Mutating a minibinder against a minor tail protein

The surface that this binder covers on its target, a minor tail protein, is made almost entirely of loops. One stretch offers a leucine among prolines and glycines, another runs through proline, glutamine and two glycines, and a third holds a glutamine followed by alanines.

Target sequence: MALDTLTFHSAASALLDCVCAELDELYDPQATAPLMGCPCRKMVIAGQAAADGCDGGCSRPGTGEFPGQLTVGVQRIYSTDRQQFPRELTVARDGRNCGMPVSLAVQLNVTVFRCAPLPTDGGCPPTPAELSASALQTHADMAAVNRGVLCCFGSDSTRPNGRRYVLGATTPLGPQGGCVGFSTLVTVDLTSL

Starting binder, 63 residues: GKIKEAFIRIYHRDENGKLHLVYQEHYPESSDKNTLEALEAKTERFRRKFPKLDVKLEIIYEN

All structures and outcomes here are computed predictions, with no experiment behind them. Each mutant is compared with the template, meaning the best design so far.

1. What is the predicted verdict on D32P? Neutral, so the starting design remains the template. Asp32, in a binder loop, has no steady target contact, while proline rests against the target's Gln48. That added contact brings no clear advantage in this template.

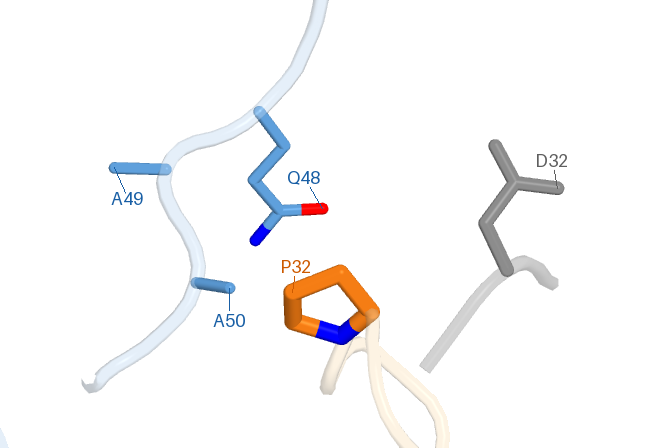
D32P near target Gln48, Ala49 and Ala50, with the old binder laid onto the new pose, the old side chain gray, the new one orange and target residues blue. Only one of the repeated predictions is pictured each time, with dashes for its possible hydrogen bonds; the text goes by what most predictions agree on, which may be fewer bonds.

2. Is the binder predicted to bind better with K49L? No, far worse. Lys49, on the binder's helix, lies against target Leu118, and the mutant cannot be placed reliably on the target. Leucine might seem a natural partner for leucine, but lysine may fit because it combines a flexible hydrocarbon stem with a charged tip that tolerates water.

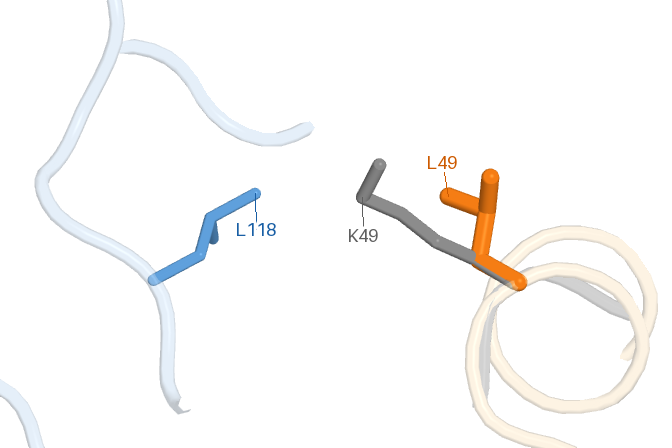
K49L beside target Leu118, with the mutant laid onto the template's pose.

3. Which word describes the predicted binding consequence of K49H? Decline, and a large one. Where Lys49 meets target Leu118, histidine leaves no dependable model of the complex. A shorter polar ring fares poorly too, suggesting that lysine's reach or charge matters.

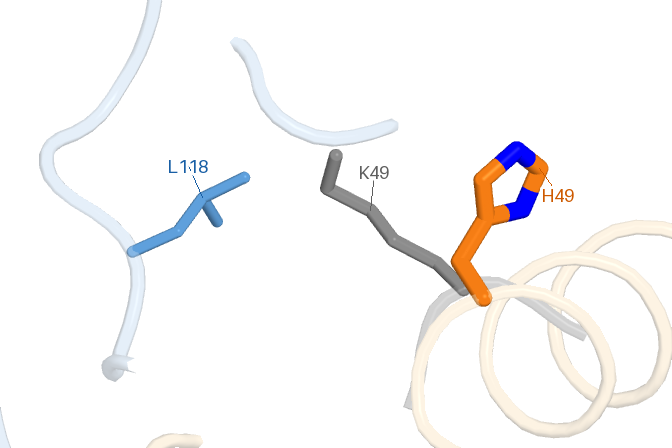
K49H and target Leu118, shown in the template's pose.

4. With F50Y, is the binder expected to become less sticky toward the target? Yes, less sticky. Phe50, in a binder loop, covers target Leu118 and Pro119, whereas the mutant's placement is uncertain. Tyrosine adds only a hydroxyl, which may be costly to bury against this nonpolar patch.

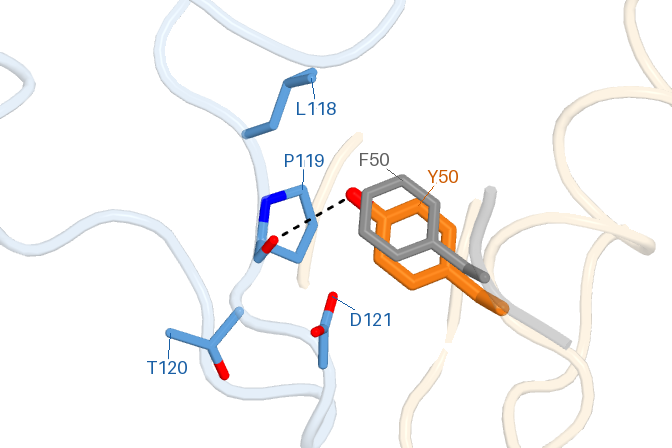
F50Y with target Leu118, Pro119, Thr120 and Asp121.

5. Does E25W weaken predicted binding? Yes, greatly. Glu25, on the binder's second strand, lies along target Pro175, Gln176 and Gly177 and hydrogen-bonds to the backbone of Gly177 and Gly178. No convincing complex emerges with tryptophan, probably because its bulky ring cannot replace a carboxylate that accepts backbone hydrogen bonds.

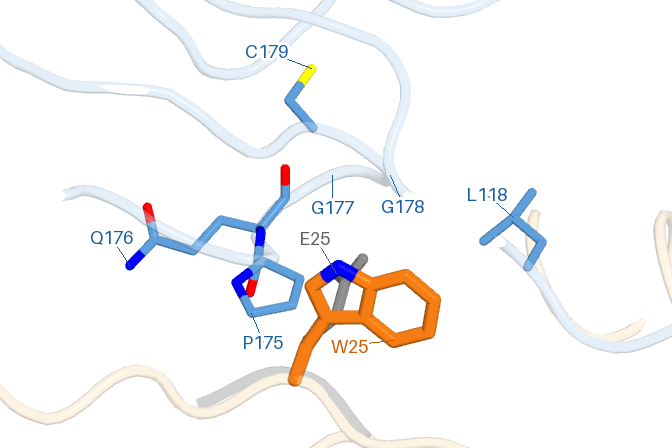
E25W laid onto the template's pose, near target Leu118 and Pro175 through Cys179.

6. What is the computed verdict on L21Y? Strongly detrimental. Leu21, on the binder's second strand, makes no lasting contact with the target, yet the mutant has no reliable docking. The contacts do not explain this result.

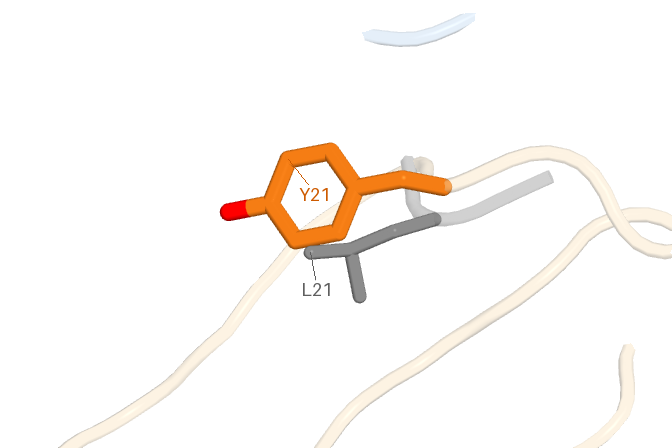
L21Y laid onto the template's pose, with no target residue close enough to draw.

7. Does L53Y give better modelled binding? No, much worse. Leu53, in a binder loop, sits against target Gly123, and with tyrosine the bound arrangement becomes uncertain. Glycine presents bare backbone, so a close approach here may demand a side chain of leucine's shape and nonpolar character.

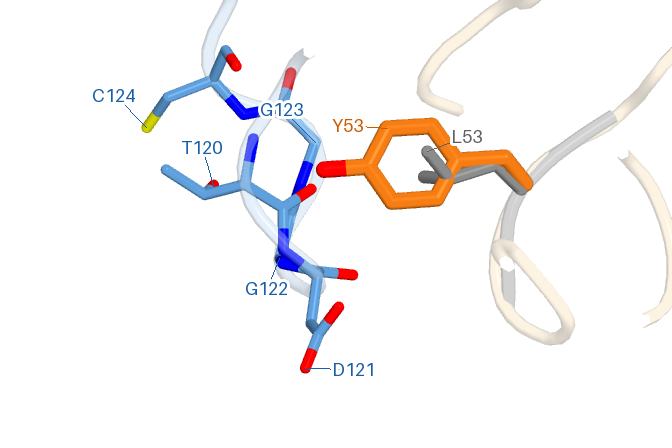
L53Y beside target Thr120 through Cys124, shown in the template's pose.

8. What is K33L predicted to bring to binding? Improvement. Lys33, in a binder loop, only grazes target Gln48, while leucine settles against target Ala50. A nonpolar side chain plausibly suits alanine's methyl group better than a charged one does. K33L is carried forward into the template.

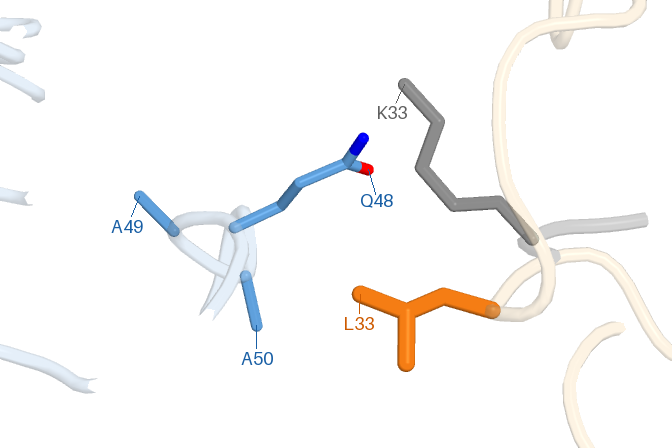
K33L with target Gln48, Ala49 and Ala50.

9. Does H26Y make the modelled binder less sticky? No, about equally sticky, and the template stays as it is. His26, on the binder's second strand, hydrogen-bonds to target Gln176 through its own backbone, and tyrosine does the same. A bond that does not use the side chain probably explains the tolerance.

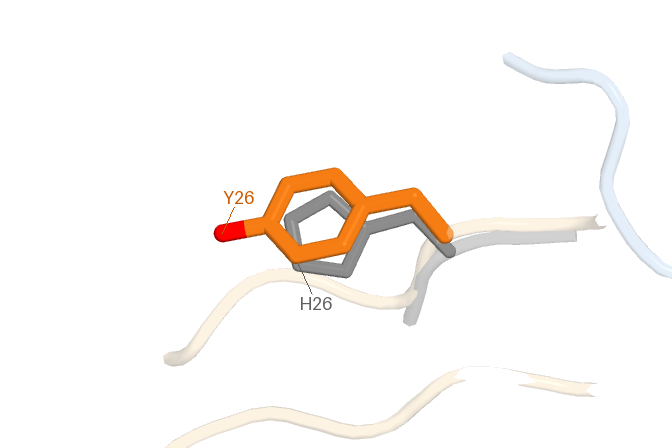
H26Y, with no target residue near enough to be shown.

10. Is L53N expected to weaken binding? Yes, severely. The binder's Leu53 touches target Gly123, but the asparagine mutant finds no trustworthy position on the target. Asparagine is close to leucine in size, so together with the tyrosine result this suggests that a nonpolar, aliphatic side chain is preferred.

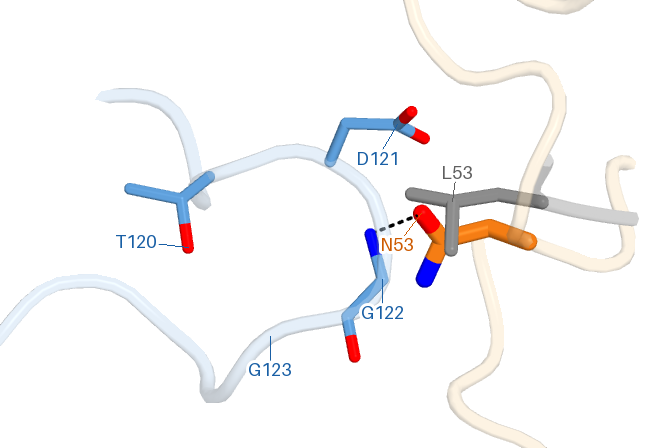
L53N with target Thr120, Asp121, Gly122 and Gly123.

11. What verdict do the predictions give F50N? Highly detrimental. In the current template, Phe50 contacts target Leu118, Pro119 and Thr120, and with asparagine the complex is poorly defined. Like tyrosine, asparagine adds polarity, but it also gives up the ring, which may account for the larger drop.

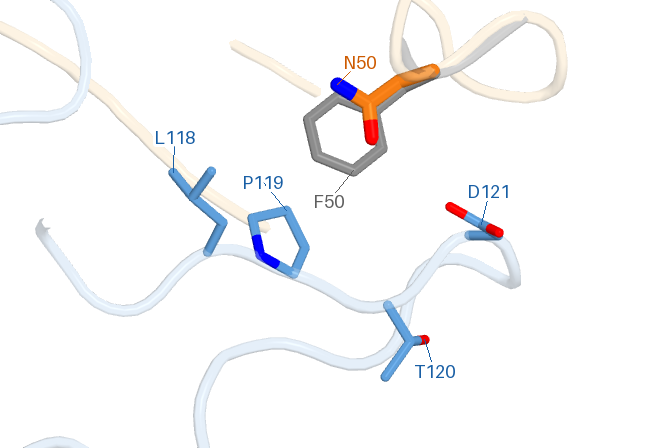
F50N laid onto the template's pose, near target Leu118 through Asp121.

12. Is the binder expected to hold the target better with Y23W? No, worse. Tyr23, on the binder's second strand, lies against target Leu118 and Pro119. Tryptophan keeps these contacts and reaches target Ala116, Pro117, Pro126 and Pro175, while the binder's Phe46 gains contact with Leu118. The wider coverage does not explain the decline, though the larger ring may fit with some strain.

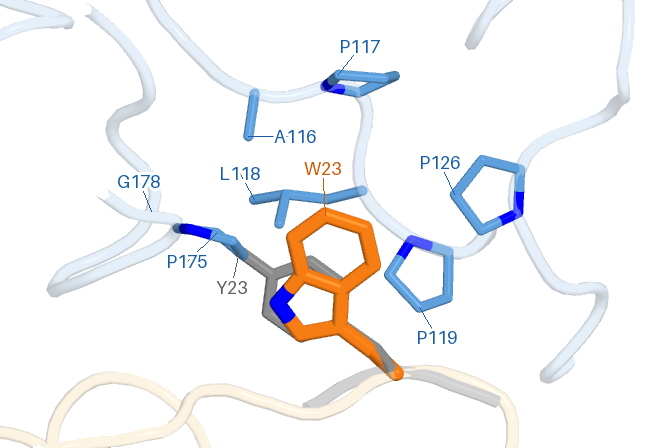
Y23W among target Ala116 through Pro119, Pro126, Pro175 and Gly178.

13. What verdict sums up the computed effect of K42I on binding? Improvement. Lys42, on the binder's helix, has no stable target contact, whereas isoleucine meets target Gly177. The binder's Ser31 gains a hydrogen bond to target Gln176 and Leu33 leans on that same residue, while His26 loses its backbone bond to it. A branched nonpolar side chain may help seat the binder against this glycine-rich loop. K42I joins K33L in the template.

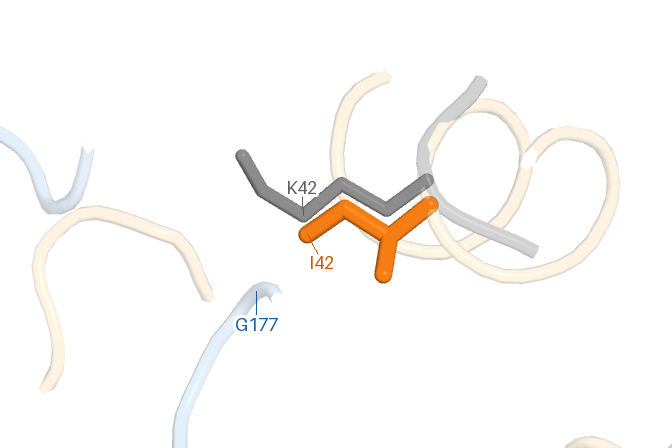
K42I beside target Gly177.

14. With F46V, does predicted stickiness fall? Yes, sharply. Phe46, on the binder's helix, only brushes target Leu118 and Gly178, and valine makes no steady contact. The binder also loses the contacts of Ser31 and Leu33 with target Gln176 and of Ile42 with Gly177, although the His26 backbone bond returns. The ring may therefore support the surrounding interface despite touching little of the target itself.

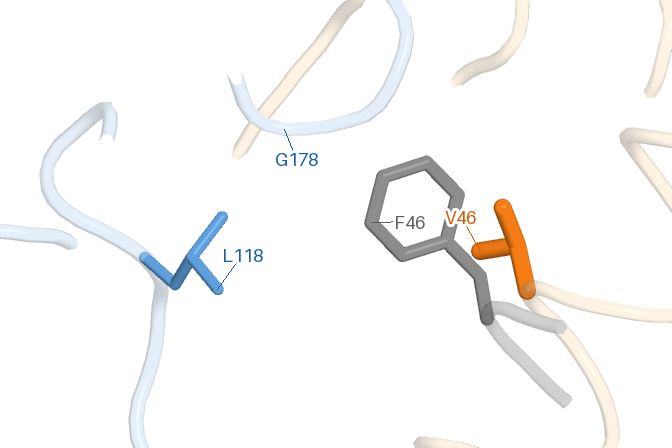
F46V with target Leu118 and Gly178.

15. Does Y23N weaken binding in the predictions? Yes, by a wide margin. The binder's Tyr23 covers target Leu118 and Pro119, and the mutant cannot be docked with any certainty. A small polar amide is probably a poor substitute for an aromatic face on these nonpolar residues.

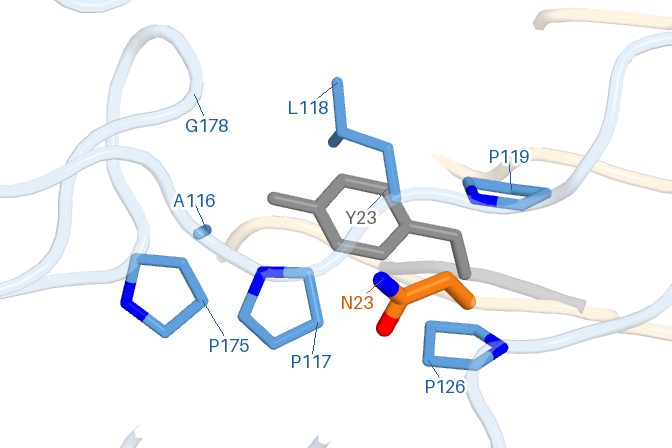
Y23N laid onto the template's pose, near target Ala116 through Pro119, Pro126, Pro175 and Gly178.

16. What is the predicted verdict on D32P in the current template? Beneficial. The binder's Asp32 skims target Gln48 and Ala49, while proline nestles against Gln48 and Ala50, and neighboring Leu33 picks up its Ala50 contact again. The same mutation is neutral before K33L and K42I are present. Proline may stiffen the loop in a shape that now helps, though neither earlier mutation can be singled out as the cause. D32P enters the template.

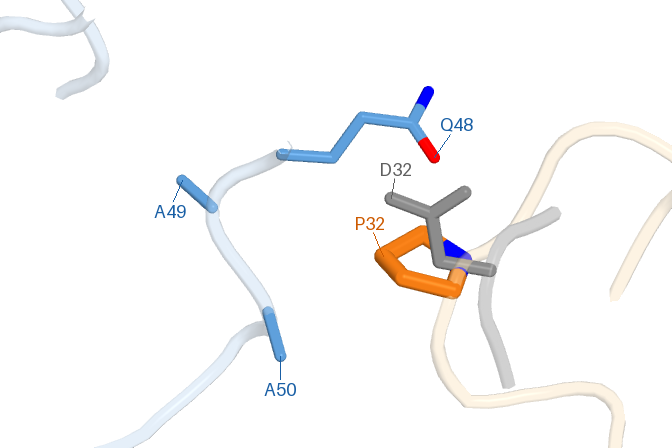
D32P with target Gln48, Ala49 and Ala50.

17. Does the binder bind better in the model with Y23M? No, far worse. Methionine touches target Leu118 and Pro119 just as the binder's Tyr23 does, so the contacts alone give no explanation. With tryptophan and asparagine also losing ground, the site appears to prefer a rigid ring of tyrosine's size.

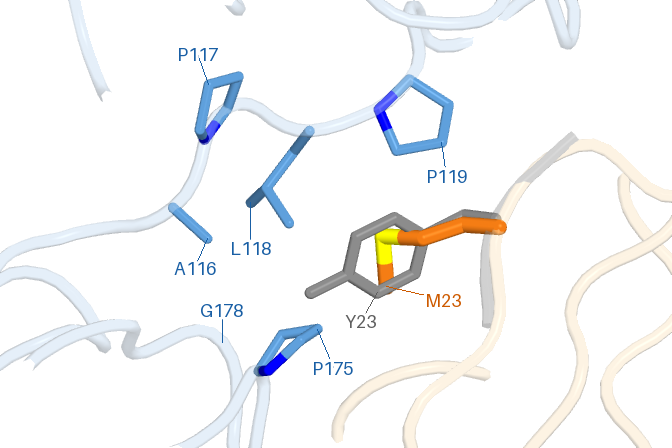
Y23M near target Ala116 through Pro119, Pro175 and Gly178.

18. Which word fits the expected binding consequence of Y27D? Decline, a steep one. Tyr27, on the binder's second strand, rests on target Gln176 and hydrogen-bonds to the backbone of Gly177. Aspartate keeps neither interaction, and the binder's Pro32 loses target Gln48 and Ala50 while Leu33 loses Ala50. Aspartate is probably too short to stand in for tyrosine, and the loss may unsettle the adjacent binder loop.

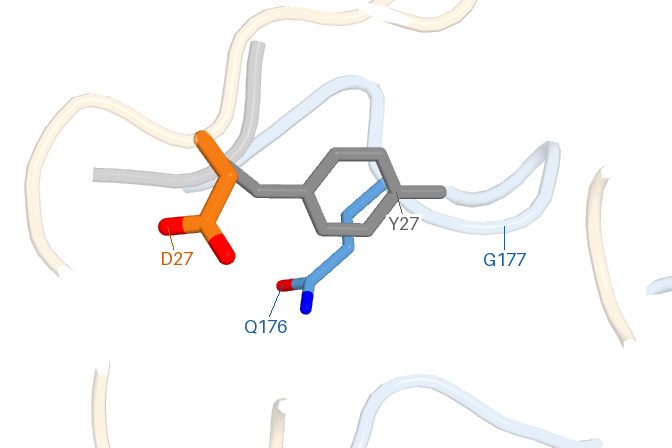
Y27D with target Gln176 and Gly177.

The best design in the series carries D32P, K33L and K42I. It ranks far above the start in predicted binding, and its interface is modelled with confidence.

Final binder: GKIKEAFIRIYHRDENGKLHLVYQEHYPESSPLNTLEALEAITERFRRKFPKLDVKLEIIYEN

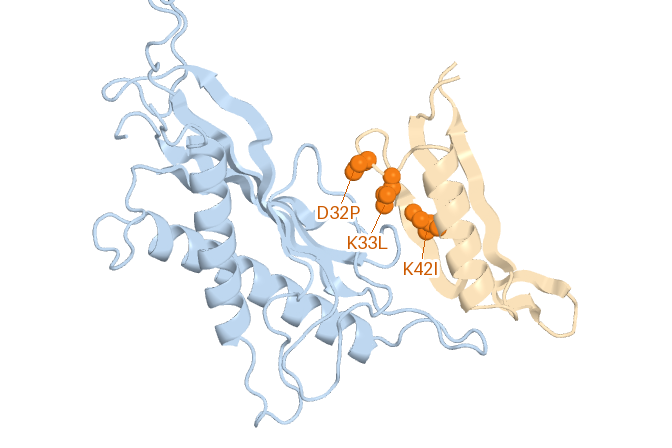
The whole final complex, with the target pale blue, the binder pale orange and the side chains changed by D32P, K33L and K42I as orange spheres.

Against this target, the predictions favor covering its Leu118 and Pro119 with the binder's Tyr23 and Phe50, flanked by Val22 and the long side chain of Lys49. Nearby, target Gly123 suits the aliphatic Leu53, while His12 hydrogen-bonds to the backbone of target Gly122. The target's Gly177 and Gly178 call for side chains that can reach and hydrogen-bond to their backbone: Glu25 serves both, and Tyr27 and Arg45 bond to Gly177. His12, Val22 and Arg45 are never mutated, so their roles rest on modelled contacts alone.

The predicted gains come from replacing charged binder residues that scarcely engage the target with nonpolar ones: Pro32 and Leu33 together against the target's Gln48 to Ala51 stretch, and Ile42 against its Gly177. The predictions argue against more polar side chains at binder positions 50 and 53, shorter ones at 27 and 49, a bulky ring at 25, and a change of size at 23. They also favor keeping Leu21 and Phe46, whose sparse target contacts do not make them safe to replace.